# Mutating a minibinder against an OmpR/PhoB-type domain

The target is an OmpR/PhoB-type domain-containing protein from Xanthomonadaceae.

Target sequence: MREQQEPIYRFDDVEVRARPIGVRRGDRMIGVEPKAHAVLLQLLSHAGEAMERERLLDTVWGHRHVTPSVLNRIVAQLRRALGDDASNPRYIQTLHGRGYRFMVQPERDAGHDGAGGHLSDGSGSDGHDADGHAAERH

Starting binder sequence: PEDMIEEFIESVRWMIRRTIQLLREVRRAGFSRRRVREAREEIENLFKMYREELYDLLTELAKQQ

Predicted complex (target, then binder):
């Protein structure tokens, strides 16, 4: 899929854009660090995929050396912004010793009127079984 | 180690700006108890996370010996 200028991700009552930096949840815009926003966009663009720590660090921080805990802090910030719970996550799953996975599939718009998602709100999302092995504490 | 310090400094600047913003929002809300509690919780969490990263940074710098 060709990347438009500013993709828009939507799931539940959440909207995330490339700009402005932040997470819209319902009617509220919740601020996050620029690096947190960049990590979130990476997770959203690869939803369902196991994103290794080194891959996230390399993509968002480049070849810069950062503290070992920087990604942990960034993910904790994202969980707070999403209303997620690390011990019982709905959005960001920790893959212990590996990295992170975004647990829901967002709708992805191209940022122009041509990107009307085909997904209806048919409320079938409460019946999906895509993560039947989630909810563990590795 | 220069990159680690630079990244941490930028993160701290953001944290300070966010803290100031939260305090200003509490003042605009007339110091309601709910808004004070919400701001306190977010500020405490911010400081906890940055303290943990500061300790990791200092640990990594000590390995330069």
């Amino acid at each position: 899929m060709r990347e438009q200028q500013e993709p828009i991700y939507r799931f539940d009552d959440v909207e995330v854009r490339a700009r402005p930096i932040g997470v819209r949840r319902g009617d509220r815009m919740i601020g996050v660090e620029p690096k947190a926003h960049a990590v979130l966009l990476q997770l959203l663009s690869h939803a369902g995929e196991a994103m290794e720590r080194e891959r996230l660090l390399d993509t968002v921080w480049g070849h810069r050396h950062v503290t070992p805990s920087v990604l942990n802090r960034i993910v904790a910030q994202l969980r707070r912004a999403l209303g997620d719970d690390a011990s019982n996550p709905r959005y960001i799953q920790t893959l212990h010793g590996r990295g992170y996975r975004f647990m829901v599939q967002p709708e992805r718009d191209a940022g122009h009127d041509g990107a009307g998602g085909h997904l209806s709100d048919g409320s079938g999302s409460d019946g999906h079984d895509a993560d039947g092995h989630a909810a563990e504490r590795h | 180690p220069e990159d680690m310090i630079e990244e941490f400094i930028e993160s701290v600047r953001w944290m300070i700006r966010r803290t100031i913003q939260l305090l200003r929002e509490v003042r605009r809300a007339g110091f309601s108890r709910r808004r004070v509690r919400e701001a306190r919780e977010e500020i405490e969490n911010l400081f906890k996370m940055y303290r943990e990263e500061l300790y990791d940074l200092l640990t990594e710098l000590a390995k330069q010996q």

Every structure and effect on binding described here is computed, not measured.

## 1. Glu7 to Asn

In the Glu7 to Asn variant, predicted recognition of the target is about equal to that of the starting design. That design stays as the reference, the best so far and the one each new mutation is made on.

Glu7, in the binder's first helix, forms salt bridges with target Lys35 and Arg64, hydrogen bonds to Trp61, and lies against Trp61 and Val66. The shorter, neutral Asn loses the salt bridges but keeps the hydrogen bond and the Val66 contact, while binder Asp56 gains a hydrogen bond to the backbone of target Ser69. The charge at position 7 appears dispensable.

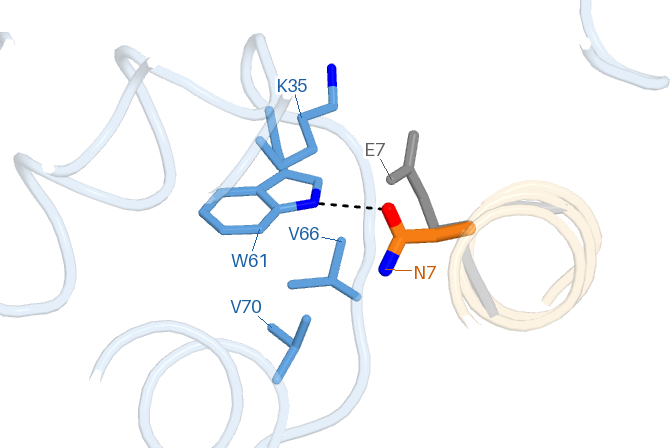
Glu7 to Asn, with the old side chain in gray, the new one in orange, and target Lys35, Trp61, Val66 and Val70 in blue. Here and below, any dashes link polar atoms that lie close in one sampled model; only those that persist from model to model count as bonds in the text.

## 2. Met4 to Glu

The predicted effect of Met4 to Glu on binding is negative. Near the start of the first helix, Met4 rests against target His65 and Val66, and its backbone hydrogen bonds to that of His65. The Glu variant cannot be placed reliably on the target. Glu has the same backbone groups to offer, so the likelier cause is the loss of methionine's particular fit against this loop.

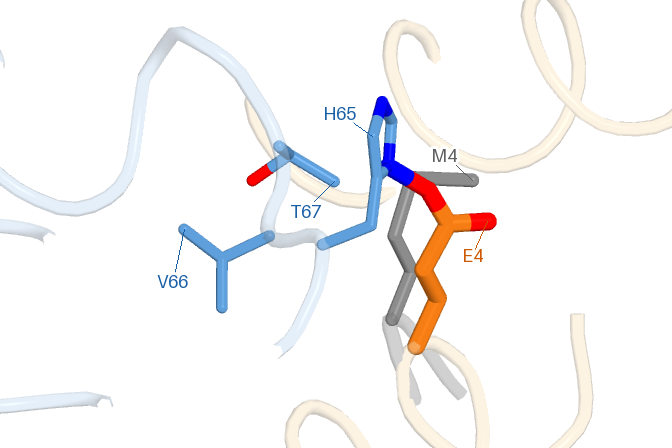
Met4 to Glu, beside target His65, Val66 and Thr67.

## 3. Glu42 to Asp

Incorporating Glu42 to Asp is expected to leave affinity about the same. Glu42, in the binder's second helix, leans on target Arg80, and the shorter Asp forms a salt bridge with it. Ion pairs at a protein surface often yield little, because both charges must give up favorable interactions with water, and that may apply here. The reference keeps Glu42.

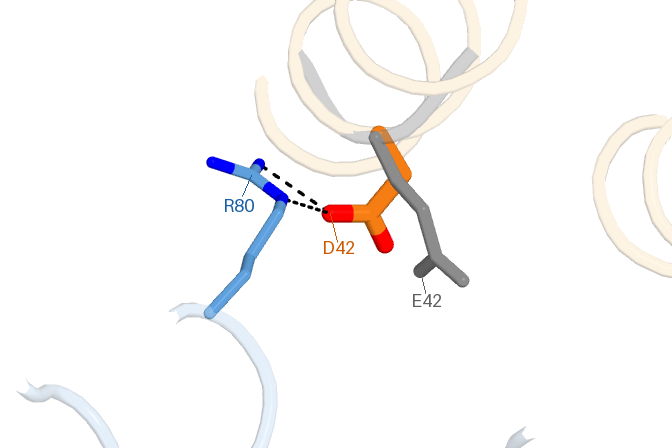
Glu42 to Asp, next to target Arg80.

## 4. Trp14 to Asn

All told, the Trp14 to Asn variant is predicted to bind the target far more weakly. From the first helix, the large indole of Trp14 covers parts of target Val32, Glu33 and Gln77. No dependable model of the complex emerges with Asn. A small polar amide probably cannot replace the broad surface that the ring buries.

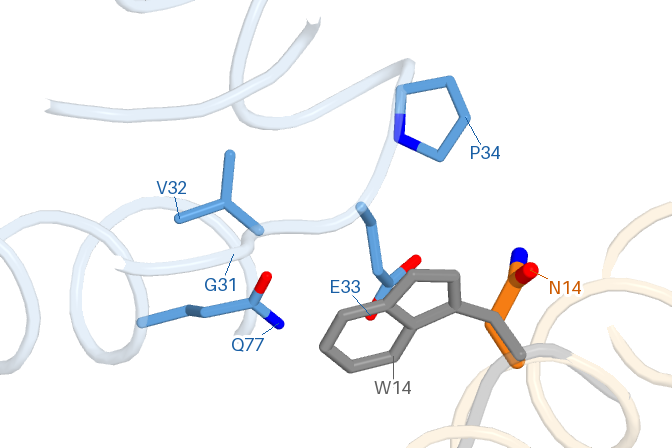
Trp14 to Asn, overlaid on the reference complex near target Val32, Glu33, Pro34 and Gln77.

## 5. Glu52 to Asp

With Glu52 to Asp, modelled recognition of the target roughly matches that of the reference. This second-helix Glu only grazes target Ser69, and Asp makes no consistent contact at all. Shortening a peripheral side chain while preserving its charge seems to matter little, and the mutation is not kept.

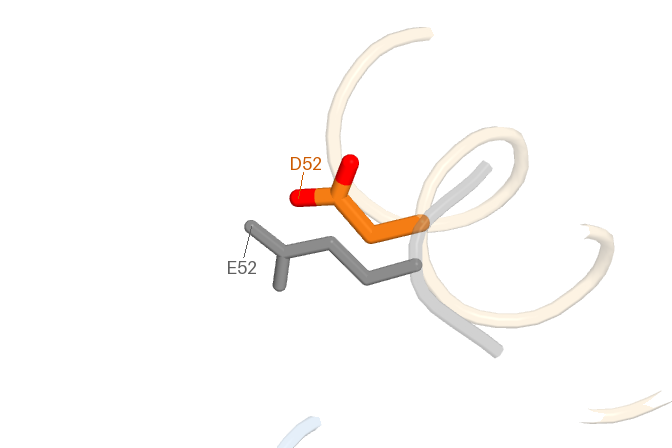
Glu52 to Asp, with no target residue near enough to be shown.

## 6. Glu60 to Val

The computed effect of Glu60 to Val on binding is neutral, so the reference stands. Toward the end of the second helix, Glu60 touches target Pro68, and Val does the same. A proline ring offers a nonpolar surface, which the methylene groups of Glu and the methyl groups of Val may serve equally well.

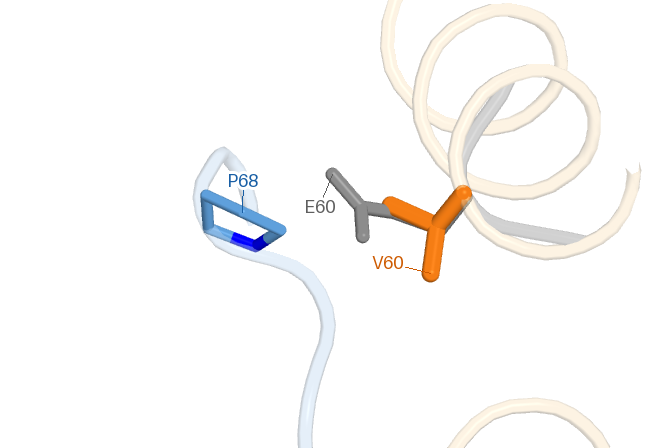
Glu60 to Val, alongside target Pro68.

## 7. Leu57 to His

Introducing Leu57 to His is expected to reduce affinity sharply. Leu57 sits in the second helix against target Thr67, whereas the position of the His variant on the target is uncertain. A flat, polar imidazole may fit poorly where a branched hydrocarbon did, or may disturb the binder's own helix packing. The modest contact alone does not explain so large a loss.

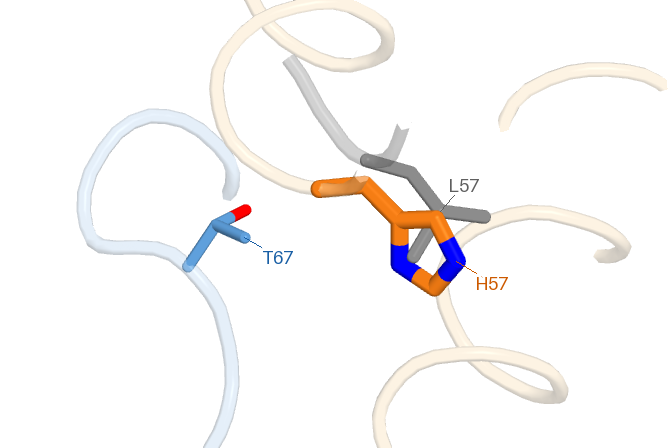
Leu57 to His, near target Thr67.

## 8. Met4 to Leu

Overall, the Met4 to Leu variant binds the target more weakly in the prediction. Leu preserves the nonpolar character of the side chain that meets target His65 and Val66, yet it gives no trustworthy bound arrangement. Since Glu also loses ground here, the site seems to favor the shape of Met, whose flexible, unbranched chain can settle where a forked one may not.

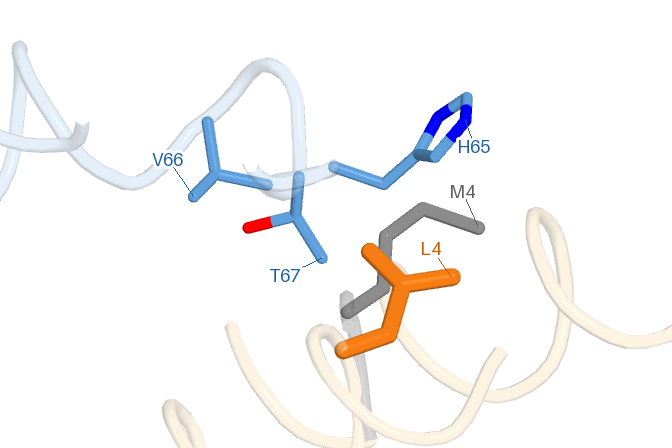
Met4 to Leu, with target His65, Val66 and Thr67.

## 9. Asp56 to Phe

In the Asp56 to Phe variant, predicted recognition of the target is poorer than in the reference. Asp56, on the second helix, touches target Ser69 and hydrogen bonds to it. The variant's contacts cannot be assigned with confidence, but a phenyl ring cannot replace that bond and may be too bulky beside this loop.

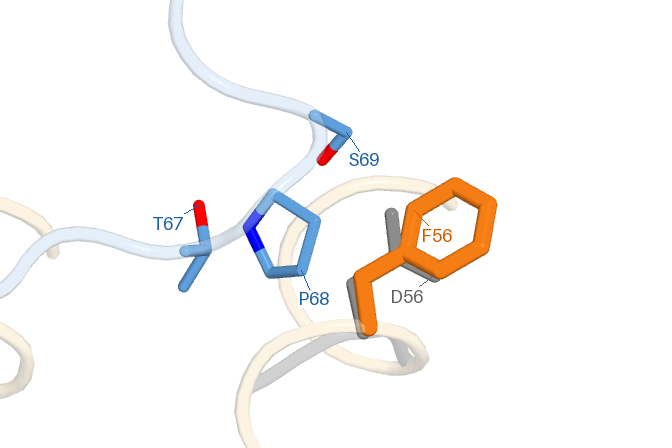
Asp56 to Phe, overlaid on the reference complex by target Thr67, Pro68 and Ser69.

## 10. Tyr50 to Glu

Tyr50 to Glu has a negative effect on modelled binding. This second-helix Tyr lies along target Arg73 and hydrogen bonds to Glu33 and Arg73. Glu could in principle pair with the arginine, but the model settles on no reliable complex. Losing the ring and bringing a negative charge toward target Glu33 are both plausible costs.

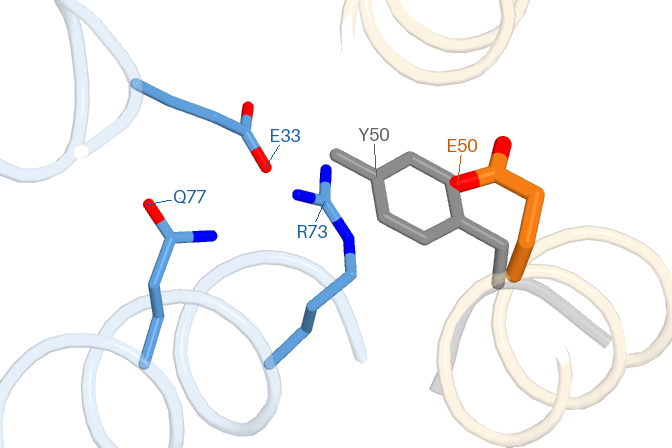
Tyr50 to Glu, superimposed on the reference complex with target Glu33, Arg73 and Gln77.

## 11. Asp3 to Ser

Incorporating Asp3 to Ser is not predicted to alter affinity appreciably. At the tip of the first helix, Asp3 contacts target Arg64 and His65, with a salt bridge to the former and a hydrogen bond to the backbone of the latter. Ser keeps only the His65 interactions, which suggests that the salt bridge adds little. Asp3 stays in the reference.

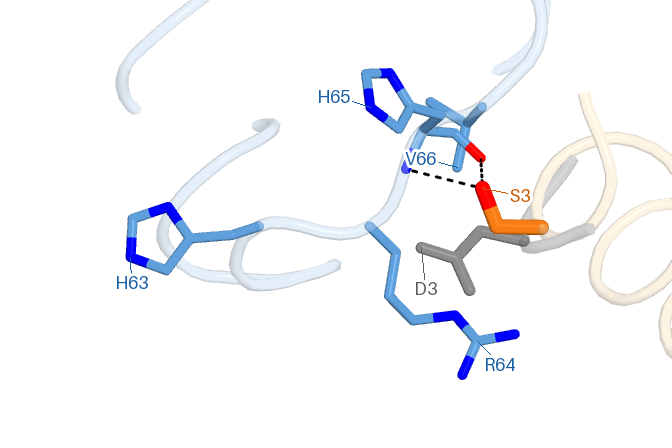
Asp3 to Ser, beside target His63, Arg64, His65 and Val66.

## 12. Met49 to Glu

All told, the Met49 to Glu variant is computed to bind far more weakly. Met49, in the second helix, presses against target Arg73, and how the Glu variant would sit is unresolved. An acid might seem a natural partner for arginine, but that residue already pairs with binder Glu53. Position 49 probably supplies nonpolar cover for the arginine, where a partly buried carboxylate would be costly.

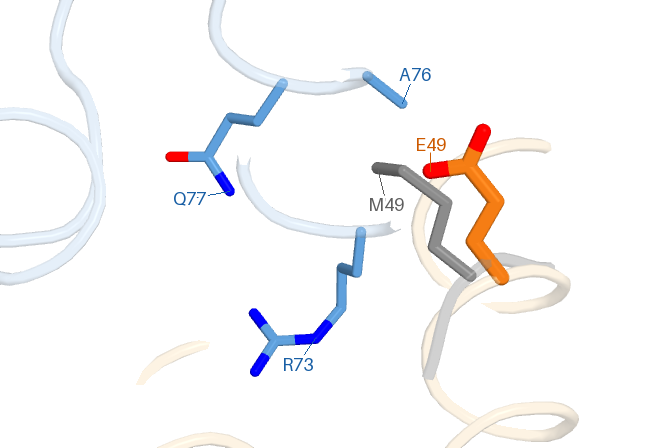
Met49 to Glu, overlaid on the reference complex near target Arg73, Ala76 and Gln77.

## 13. Asp3 to Glu

With Asp3 to Glu, predicted recognition is on a par with the reference, which is retained. The longer acid still touches target Arg64 and hydrogen bonds to the His65 backbone, but it loses the salt bridge and the packing against His65. Binder Glu7 also gives up its salt bridge to target Lys35 and its contact with Val66. As with Ser, the ion pairs at this end look expendable.

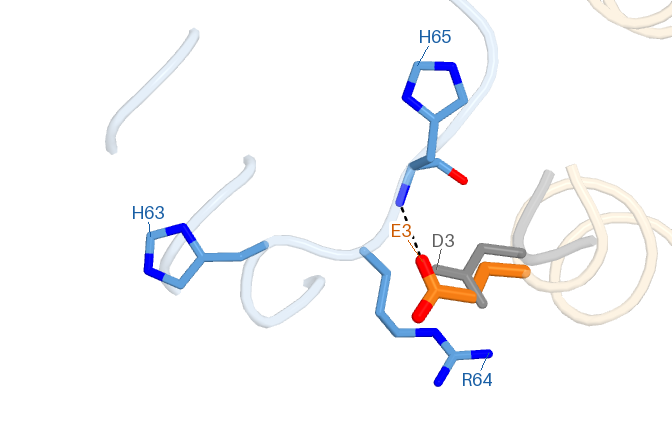
Asp3 to Glu, next to target His63, Arg64 and His65.

## 14. Asn45 to Phe

The predicted effect of Asn45 to Phe on binding is strongly positive, and this design becomes the reference. Asn45, in the second helix, scarcely reaches target Arg80. Phe spreads across Ala76, Gln77 and Arg80 on a target helix. The gain probably comes from burying the alanine methyl group and the hydrocarbon stems of its polar neighbors, which together can act as a nonpolar patch.

Elsewhere, binder Arg34 and Arg35 come near the like charge of target Arg28, and binder Glu7 loses contact with target Val66. Any cost from these shifts appears to be outweighed.

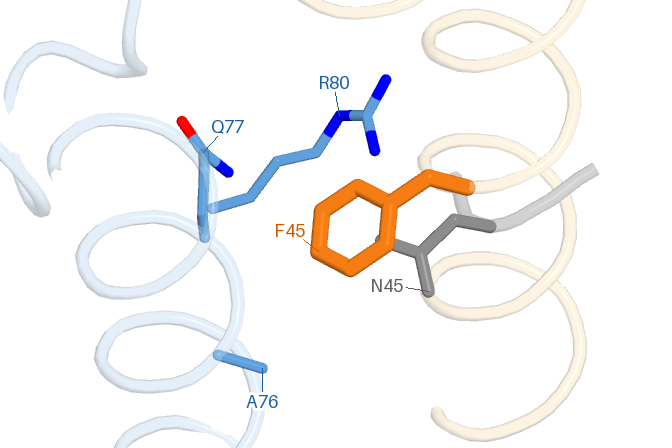
Asn45 to Phe, with target Ala76, Gln77 and Arg80.

## 15. Glu60 to Val

Adding Glu60 to Val to the Phe45 reference is expected to make no real difference to affinity, and it is not carried forward. Either side chain again meets target Pro68. Binder Met4 loses a contact with target Thr67 and binder Glu7 its salt bridge to target Lys35, while binder Arg34 is no longer close to target Arg28. A neutral result in both backgrounds suggests that position 60 does not need its charge.

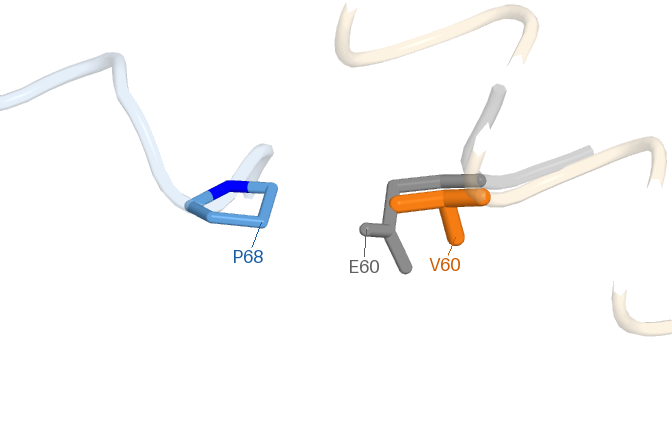
Glu60 to Val, beside target Pro68.

## 16. Met49 to Leu

On balance, the Met49 to Leu variant is predicted to bind the target more strongly, and it becomes the reference, with Phe45 retained. In the Phe45 design, Met49 contacts target Arg73 and Gln77. Leu contacts Arg73 and Ala76 instead, and binder Leu46 now reaches target Gln77. Unlike Glu, Leu keeps this site nonpolar, and its compact shape may fit better one helical turn from Phe45.

Farther away, binder Asp3 loses its hydrogen bond to target His65 and binder Glu7 its packing against target Arg64. Binder Arg34 also ceases to lie near target Arg28, which may ease some repulsion.

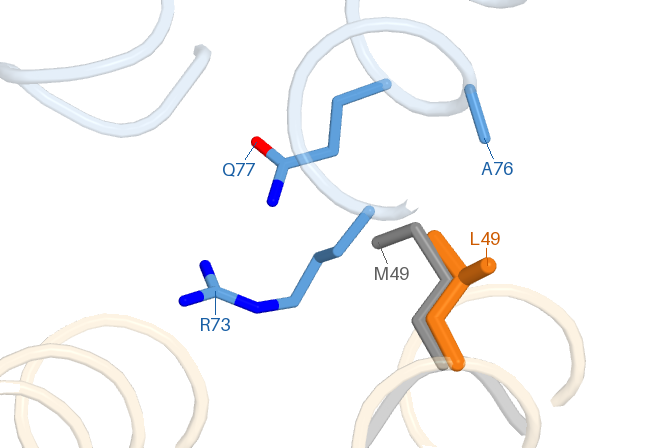
Met49 to Leu, among target Arg73, Ala76 and Gln77.

## 17. Glu7 to Ile

In the Glu7 to Ile variant, computed recognition of the target is about equal to that of the reference, so Glu7 stays. Here Glu7 touches and hydrogen bonds to target Trp61 and forms a salt bridge with Arg64. Ile simply rests against both residues. Nonpolar contact may make up for the lost polar bonds, and together with the Asn result this points to a tolerant position.

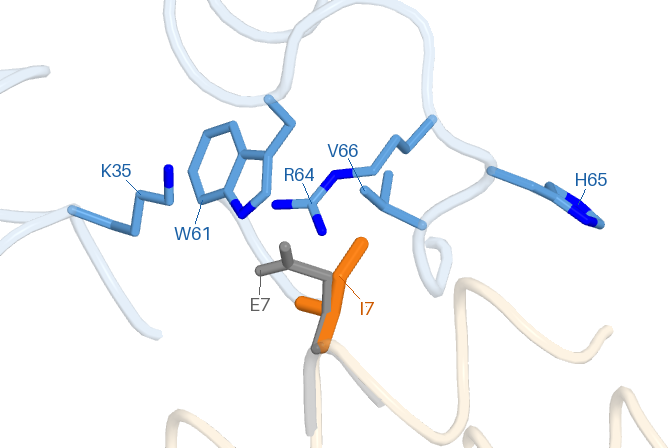
Glu7 to Ile, near target Lys35, Trp61, Arg64, His65 and Val66.

## The resulting design and what the target favors

The best design overall carries Asn45 to Phe and Met49 to Leu, and its predicted binding is far better than that of the starting design.

Final binder sequence: PEDMIEEFIESVRWMIRRTIQLLREVRRAGFSRRRVREAREEIEFLFKLYREELYDLLTELAKQQ

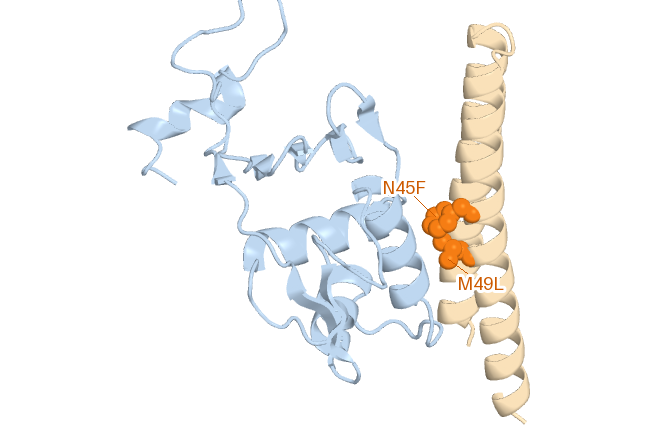
The whole final complex, with the target in pale blue, the binder in pale orange, and the mutated side chains Phe45 and Leu49 as orange spheres.

The predictions favor nonpolar cover for the target helix bearing Arg73, Ala76, Gln77 and Arg80. On the binder, that means an aromatic Phe at position 45 and an aliphatic Leu at 49, supported by Leu46. They also favor keeping the large ring of binder Trp14 over target Val32, Glu33 and Pro34, binder Leu57 against target Thr67, and the flexible binder Met4 against target His65 and Val66.

Among polar contacts, the models prefer binder Tyr50 between target Glu33 and Arg73, and a small hydrogen-bonding Asp56 facing target Ser69. Binder Ser11 and Glu53 also make polar bonds around target Arg73, though no mutation tests them. Binder positions 3, 7, 42, 52 and 60 tolerate the substitutions tried, and gaining or losing salt bridges at 3, 7 or 42 makes little predicted difference.

The predictions argue against Glu at binder positions 4, 49 or 50, a small polar residue at 14, and His at 57. Hydrophobicity alone is not enough either, since Leu at 4 and Phe at 56 both weaken modelled binding. The largest predicted gain comes from extending a side chain that hardly reaches the target onto a surface it can cover.